# Redesigning an antibody Fv against ribosomal protein bS6

The target is small ribosomal subunit protein bS6 from Acidithrix: MEPLGNQGPEEEYILLRPYELMVILDSRLNDSDSDGIITRVLDLLRKDGNVGRIDRWGRRKLAYEINKVSEGNYSIIEFASTPATVTEISRILSISDGVLRHKIIRLPERIAGRVLAKEALAQE

The starting heavy (HC) and light (LC) variable domains, each numbered sequentially: VH: EVKLEESGGGLVQPGGSMKLSCVASGIDFEDYYMSWVRQSPEKGLEWVAEIMPPRFDSATHYAASVKGRFTISRDDSKSSVYLQMNNLRPEDTGIYYCTTDARFFPGTDYWGQGTSLTVSS VL: DIVLTQSPASLAVSLGQRATISCRASESVEISGYSQVNWFQQRPGQPPKLLIYAASNLASGVPARFSGSGSGTDFSLNIHPMEEDDTAMYFCQQALYMPRTFGGGTKLEIK

Here is the predicted structure of the unmutated complex.
Amino acid sequence: MEPLGNQGPEEEYILLRPYELMVILDSRLNDSDSDGIITRVLDLLRKDGNVGRIDRWGRRKLAYEINKVSEGNYSIIEFASTPATVTEISRILSISDGVLRHKIIRLPERIAGRVLAKEALAQE
Amino acid sequence: EVKLEESGGGLVQPGGSMKLSCVASGIDFEDYYMSWVRQSPEKGLEWVAEIMPPRFDSATHYAASVKGRFTISRDDSKSSVYLQMNNLRPEDTGIYYCTTDARFFPGTDYWGQGTSLTVSS
Amino acid sequence: DIVLTQSPASLAVSLGQRATISCRASESVEISGYSQVNWFQQRPGQPPKLLIYAASNLASGVPARFSGSGSGTDFSLNIHPMEEDDTAMYFCQQALYMPRTFGGGTKLEIK
């Protein structure tokens, strides 16, 4: 729901929305490079969002080949952020060597609950 | 109100098979990761398996102790998750909980009441 | 698999005092400052109930006398002041790396 009153003093805080990122990393990356990619995403979220679940699934068979690779390392990050931050995360992952695929979906607000709304307000 | 209800447990001989079911209500089931966690006096709490939502191809992951013997699956039209357990061993004895991990806790980590499995001669 | 070692295995604490339960991971369960360690309370005959998530965040509806702290490999659950209803088993869990693993549990009693 967009706030009435257009551009009120809390415009930025009401735009936090819940998302889920799945990222598939090349399984040939060493742990440092793999963690580095995830850390870049988390650093962006630390400034302007909330991080929920972080799952490192490890090596898994892909449903189909990506760049002639049939396995990858899955990571899942649940987060809340502004649409601008989502765009920046997607941009970074799209140009990062070692990222085979990523997928960001927007989650229903009720899954995120009132914690996201409280933290957005607390940032005033 | 979110509710997870397990069924299908019981007594089974070593080497036998059993299928557990869990029906969820109060959530959009297809959005949720679903897991099985078991508990015994000897080993405490053990995560057993997890299945991702269909949007991630319902990918699965298993504990090493059950891999190759257990299969987790989901039927989103029935809001149900299943655990097919084959070649059962006495060490599989315990209470099996259907769970969904918190996505944006707090309060989104739901557990059923559990169903008891006993693997004994 | 990441092994979580809880200590003590059993603890008796007087009403109103502080109870501290430790959880040590065999490997770091932290990435970029995010520690994915959860704490659960289990009363007899009940399933576990989430108390603390991501090392230090209080789950919905959990009293403020519960708190979590720690990073990397070392984590603690604190209960202060101890109340009668806090008699239960307590478990830590790491949820950063699959498979998720639990600590062996700590039995907490009054007195």

All structures and outcomes here are a prediction model's reading of the interface, not laboratory measurements.

## Step 1: LC p.Ser32Trp/p.Tyr34Glu/p.Gln36Val/p.Met98Thr

The starting design is the first template; residues without HC or LC belong to the target. LC Ser32 hydrogen-bonds to Asp43 and Arg46, and LC Tyr34 lies against Leu42, Arg46, Val51 and Ile54. LC Gln36 bonds to the Gly52 backbone, and LC Met98 touches Trp57.

By the model, this variant is far less likely to bind. No reliable pose emerges, though crowding a snug serine site and placing charge against hydrophobic residues are plausible causes.

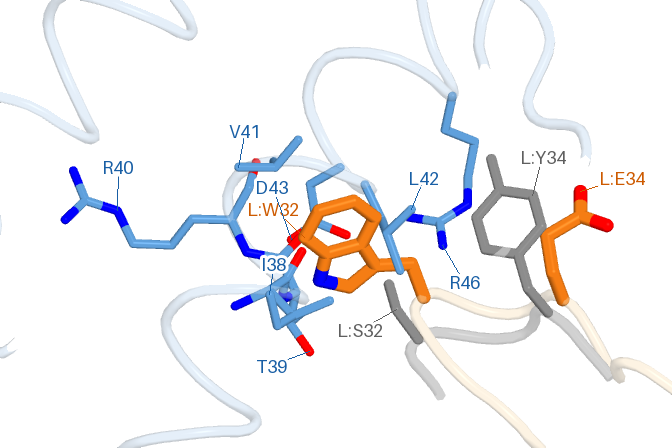
LC p.Ser32Trp/p.Tyr34Glu overlaid on the template's pose near Leu42, Asp43 and Arg46, with old side chains gray, new ones orange and target residues blue. Each close-up shows one of several predicted models, with close polar atoms joined by dashes; the description keeps to bonds found in a majority of the models.

## Step 2: HC p.Phe56Glu and LC p.Leu96Lys/p.Tyr97Leu/p.Met98Ile

HC Phe56 rests on Glu20 and Met22. LC Leu96, Tyr97 and Met98 together line the strand from Ile54 to Trp57.

Expected affinity falls sharply, and the complex cannot be placed with confidence. Repulsion may contribute, since the glutamate would face Glu20 and the lysine Arg56.

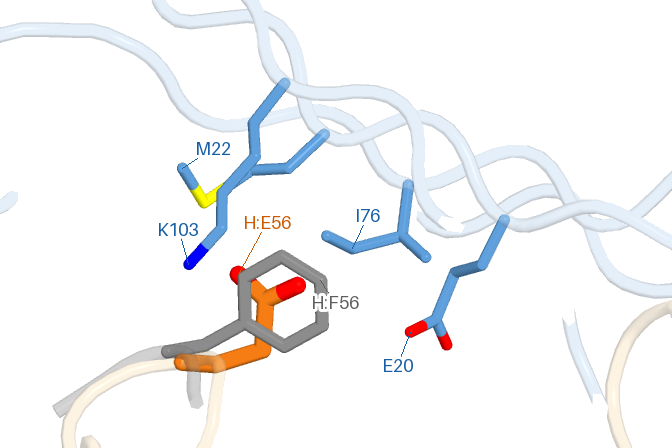
HC p.Phe56Glu overlaid on the template's pose beside Glu20, Met22 and Ile76.

## Step 3: HC p.Tyr33Leu/p.Ala59Val and LC p.Tyr34Val/p.Leu96Phe

HC Tyr33 bonds to Glu20 and touches Trp57, while HC Ala59 grazes Arg60. LC Tyr34 spans Leu42 to Ile54, and LC Leu96 meets Ile54 and Arg56.

The model makes binding much less likely. LC Phe96 preserves the leucine's contacts, but HC Leu33 has no lasting partner and LC Val34 misses Arg46 and Val51. Valine is probably too short to cover the tyrosine's patch.

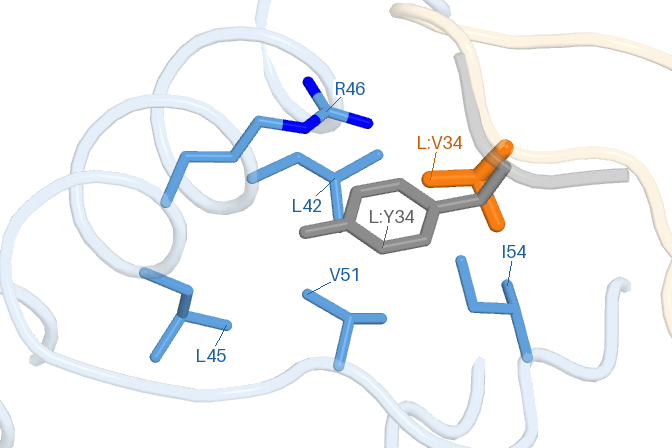
LC p.Tyr34Val among Leu42, Arg46, Val51 and Ile54.

## Step 4: HC p.Asp28Tyr/p.Phe104Trp and LC p.Tyr97Phe

HC Asp28 forms a salt bridge with Arg110. HC Phe104 sits among Pro18, Glu78, Phe79, Leu107, Ile111 and Ala112, and LC Tyr97 leans on Arg56.

Predicted affinity is essentially unchanged, so the template stays. HC Tyr28 packs against Arg110, HC Trp104 shifts to Gly52, and LC Phe97 keeps Arg56. Rings lie well against arginine, and a new bond from LC Gln36 to the Ile54 backbone may help offset the losses.

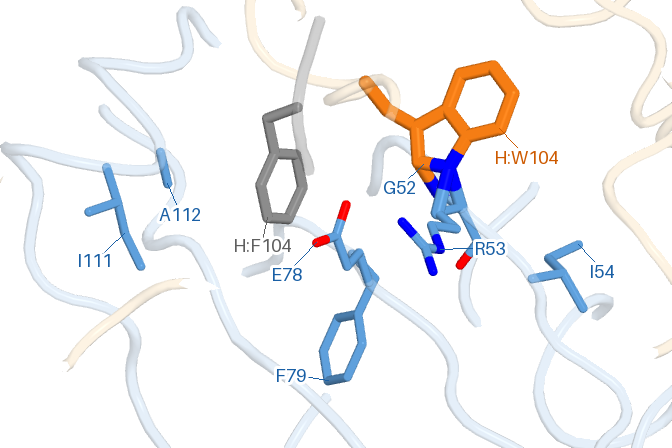
HC p.Phe104Trp with Gly52, Glu78, Phe79 and Ile111.

## Step 5: HC p.Tyr33Gln and LC p.Ile31Lys/p.Leu96Glu/p.Arg100Glu

HC Tyr33 contacts Glu20 and Trp57. LC Ile31 nestles against Asp35, Ile38, Leu42 and Ile54, LC Leu96 also covers Ile54, and LC Arg100 pairs with Asp55.

These replacements are expected to reduce affinity greatly, and no dependable pose is found. Two charges would land on a hydrophobic patch and a third would oppose Asp55, any of which could be costly.

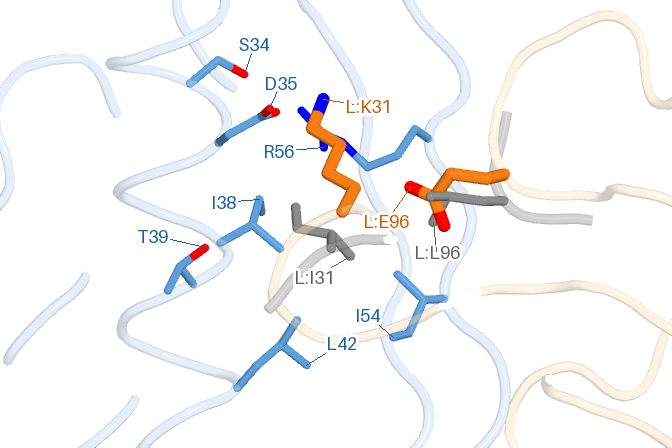
LC p.Ile31Lys/p.Leu96Glu overlaid on the template's pose near Ile38, Leu42, Ile54 and Arg56.

## Step 6: HC p.Ala102His and LC p.Tyr34Gly/p.Gln36Glu

HC Ala102 brushes Arg53. LC Tyr34 and Gln36 both touch Ile54, with the glutamine also bonding to Gly52.

Binding becomes less likely, by the model. The Fv adopts a different pose, in which LC Glu36 pairs with Lys103 and neither HC His102 nor LC Gly34 holds a contact. Removing the ring may release an anchor of the original orientation.

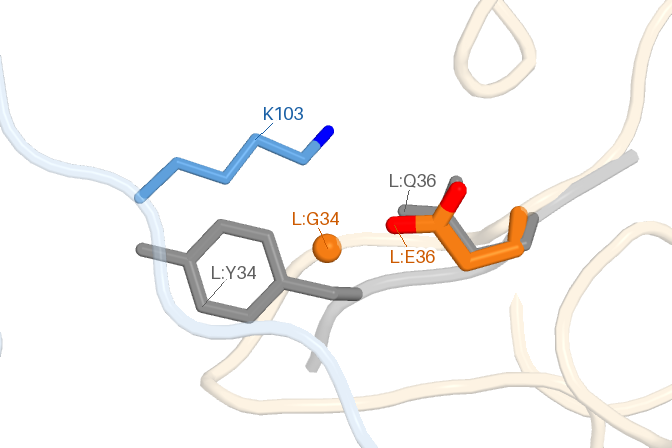
LC p.Tyr34Gly/p.Gln36Glu and Lys103, with the template overlaid on the variant's pose.

## Step 7: HC p.Pro106Ser and LC p.Tyr97Trp/p.Met98Lys

HC Pro106 has no consistent partner. LC Tyr97 touches Arg56, while LC Met98 makes a backbone bond to Arg56 and rests on Trp57.

This combination is expected to enhance affinity and becomes the template. LC Trp97 adds Trp57, LC Lys98 adds Asp55, and HC Ser106 skims Ile111 and Ala112. HC Phe105 takes over Glu78 and Phe79 from HC Phe104. Losing the rigid proline may let this loop resettle, although no replacement is tested alone.

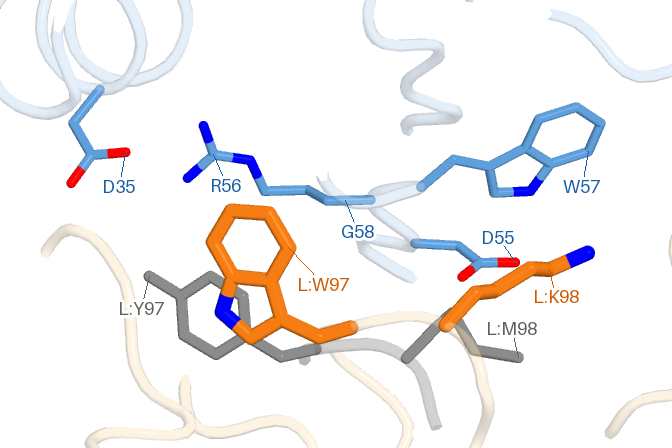
LC p.Tyr97Trp/p.Met98Lys along Asp55, Arg56 and Trp57.

## Step 8: HC p.Tyr33Phe/p.Glu50Asp/p.Arg103Asn

In this template, HC Tyr33 bonds to Glu20 and touches Arg53. HC Glu50 sits near the like-charged Asp55, and HC Arg103 only grazes Glu20, Glu78, Leu107 and Ile111.

The variant is about as likely to bind, by the model, and is set aside. All three new side chains make only faint contacts. Relief of repulsion at Asp55 may balance the lost hydrogen bond.

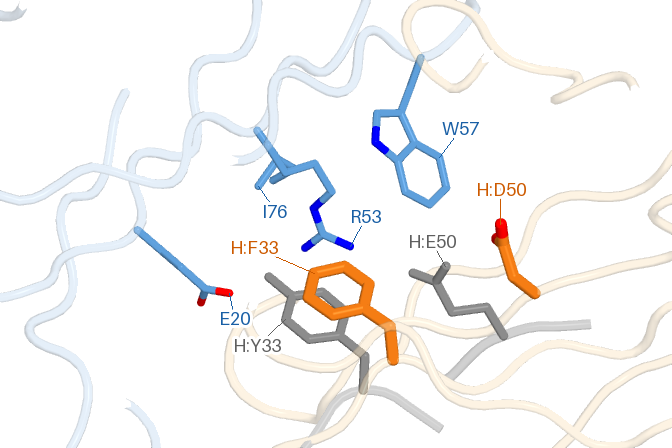
HC p.Tyr33Phe/p.Glu50Asp near Glu20, Arg53 and Trp57.

## Step 9: HC p.Phe56Leu/p.Phe104Asn and LC p.Ile31Ala/p.Arg100Thr

HC Phe56 covers Glu20, Met22, Ile76 and Ile105, and HC Phe104 now lies on Gly52 and Arg53. LC Ile31 meets the Ile38 patch, and LC Arg100 pairs with Asp55.

Modelled affinity drops. HC Leu56 retains only Met22 and Ile76, LC Ala31 hardly reaches the target, and LC Thr100 loses the salt bridge. HC Asn104 bonds to the Ile111 backbone, apparently too little compensation for shrinking four side chains.

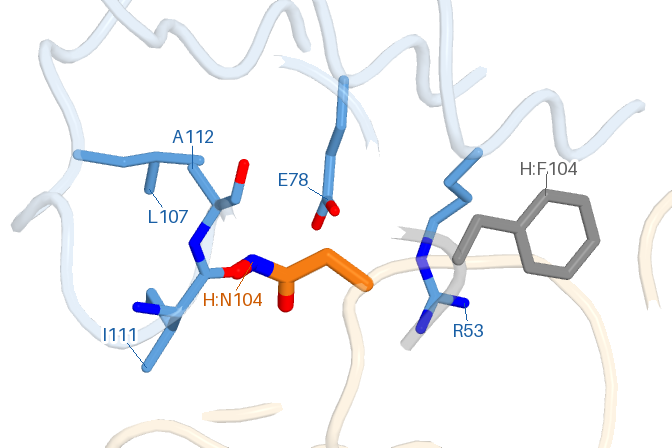
HC p.Phe104Asn near Arg53, Glu78 and Ile111, with the template overlaid on the variant's pose.

## Step 10: HC p.Ser106Asn and LC p.Ser32Asn/p.Tyr34Ile

HC Ser106 lightly touches Ile111 and Ala112. LC Ser32 bonds to Thr39 and Arg46, beside LC Tyr34 on Leu42, Arg46, Val51 and Ile54.

A reduction in affinity is predicted. Both asparagines find hydrogen bonds, HC Asn106 to Ile111 and LC Asn32 to Asp43 and Arg46. However, LC Ile34 gives up Leu42 and Arg46, and LC Ile31 slips off Ile54. Hydrophobicity without the tyrosine's reach seems insufficient.

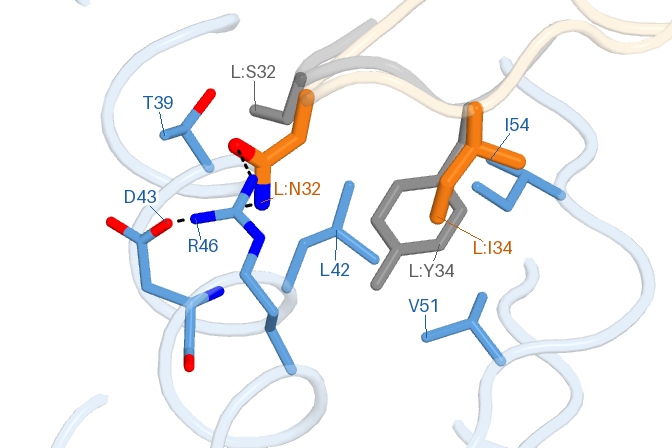
LC p.Ser32Asn/p.Tyr34Ile facing Leu42, Asp43, Arg46 and Ile54.

## Step 11: HC p.Thr108Lys and LC p.Ala95Ile/p.Trp97Tyr/p.Lys98Met

HC Thr108 makes no stable contact, and LC Ala95 just reaches Ile54 and Asp55. LC Trp97 and Lys98, which revert to their starting identities, cover Asp55 to Trp57.

By the model, this design is more likely to bind, and it becomes the template. LC Ile95 packs against Arg53, perhaps filling space that alanine leaves open, while HC Lys108 stays uninvolved. LC Tyr97 keeps Arg56 and LC Met98 keeps Trp57, so the light-chain replacements of step 7 appear dispensable here.

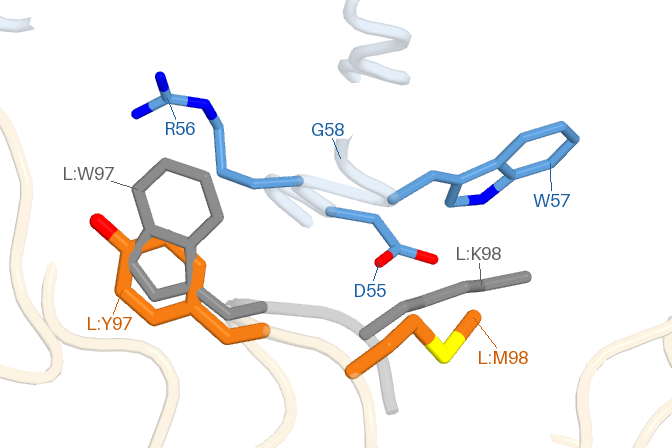
LC p.Trp97Tyr/p.Lys98Met beside Asp55, Arg56 and Trp57.

## Step 12: HC p.Asp31Gln/p.Tyr33Arg/p.Arg55Tyr and LC p.Ser35Ala

HC Asp31 touches Ile111, and HC Tyr33 now merely brushes Glu20, Asp55 and Ile76. HC Arg55 pairs with Glu20 and contacts Lys103 and Ile105. LC Ser35 has no regular partner.

The model expects enhanced affinity, and all four replacements enter the template. HC Gln31 adds Pro108, and HC Arg33 forms a salt bridge with Asp55, despite nearby Arg53. HC Tyr55 hydrogen-bonds to Glu20 and extends onto Leu107, while LC Ala35 makes no steady contact. The added packing and new charge pair may share the benefit.

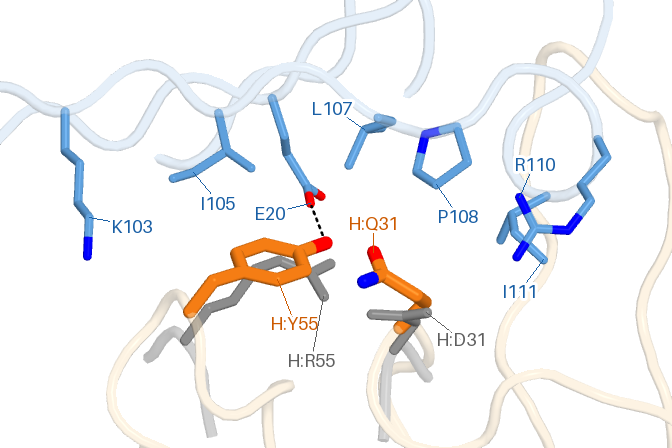
HC p.Asp31Gln/p.Arg55Tyr with Glu20, Ile105, Leu107, Pro108 and Ile111.

## Step 13: HC p.Gln31Tyr/p.Met52Ala/p.Tyr55Val/p.Ala102Val

HC Gln31 lies on Pro108 and Ile111, HC Met52 on Trp57, and HC Ala102 faintly on Arg53. HC Tyr55 contacts Glu20, Lys103, Ile105 and Leu107.

Expected affinity holds level, leaving the template in place. HC Tyr31 and Ala52 keep the same partners, and HC Val102 has none. HC Val55 loses Glu20 and Leu107 but retains Ile105 and the backbone bond to Lys103, suggesting that the tyrosine's extra contacts are not essential.

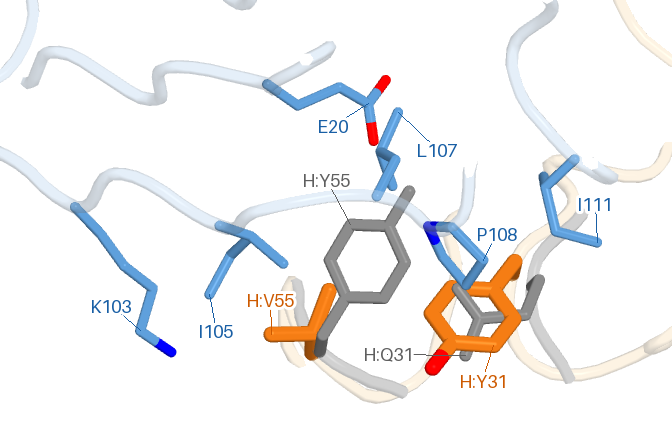
HC p.Gln31Tyr/p.Tyr55Val near Glu20, Ile105, Pro108 and Ile111.

## Step 14: HC p.Gln31Val and LC p.Ile95Asp/p.Leu96Trp

HC Gln31 touches Pro108 and Ile111, LC Ile95 touches Arg53, and LC Leu96 lies across Ile54 and Arg56.

The variant is less likely to bind, by the model, and is dropped. HC Val31 keeps its partners and LC Asp95 gains a salt bridge with Arg53. Yet LC Trp96 loses Ile54, and HC Phe104 leaves Gly52 and Arg53 for Pro18 and Tyr19. The disturbed packing may outweigh the charge pair.

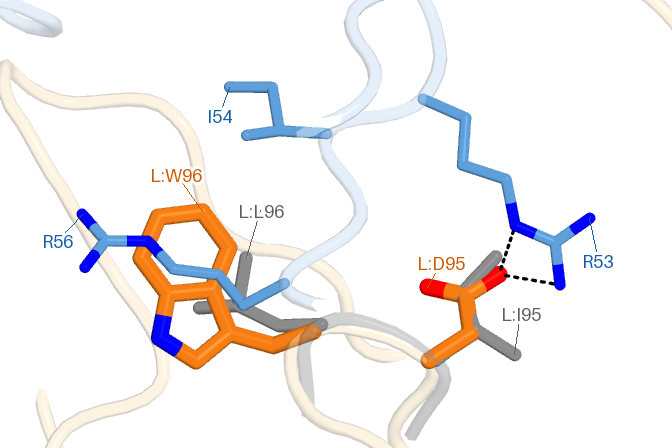
LC p.Ile95Asp/p.Leu96Trp against Arg53, Ile54 and Arg56.

## The resulting design

The best design comes from step 12: VH: EVKLEESGGGLVQPGGSMKLSCVASGIDFEQYRMSWVRQSPEKGLEWVAEIMPPYFDSATHYAASVKGRFTISRDDSKSSVYLQMNNLRPEDTGIYYCTTDARFFSGKDYWGQGTSLTVSS VL: DIVLTQSPASLAVSLGQRATISCRASESVEISGYAQVNWFQQRPGQPPKLLIYAASNLASGVPARFSGSGSGTDFSLNIHPMEEDDTAMYFCQQILYMPRTFGGGTKLEIK

It carries HC p.Asp31Gln/p.Tyr33Arg/p.Arg55Tyr/p.Pro106Ser/p.Thr108Lys and LC p.Ser35Ala/p.Ala95Ile. The model is confident in its interface and finds it far more likely to bind than the starting design.

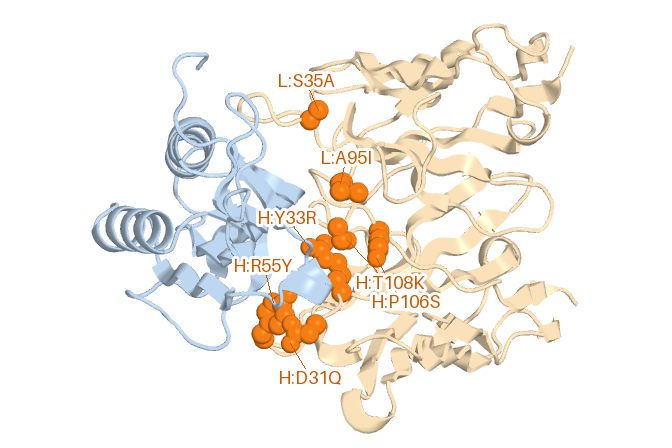
The whole complex, with the target pale blue, the binder pale orange and side chains that differ from the start as orange spheres.

## What this target wants from a binder

The predictions favor close hydrophobic cover of Ile38, Leu42, Val51 and Ile54 by LC Ile31, Tyr34 and Leu96, flanked by hydrogen bonds from LC Ser32 and Gln36. Every variant altering these positions fares worse, though always alongside other replacements.

On the heavy chain, they favor aromatic rings: HC Phe56 over Met22, Ile76 and Ile105, and HC Phe104 and Phe105 around Gly52, Glu78 and Phe79. A serine at HC 106 accompanies a backbone bond to Ala112. The preferred charges are complementary, with HC Arg33 and LC Arg100 at Asp55, and HC Asp101 at Arg53, which LC Ile95 also covers. HC 31, 52 and 55 and LC 97 appear more tolerant.

The predictions argue against putting charge on the hydrophobic patches, shrinking the side chains that cover them, or giving up that packing for one new polar bond.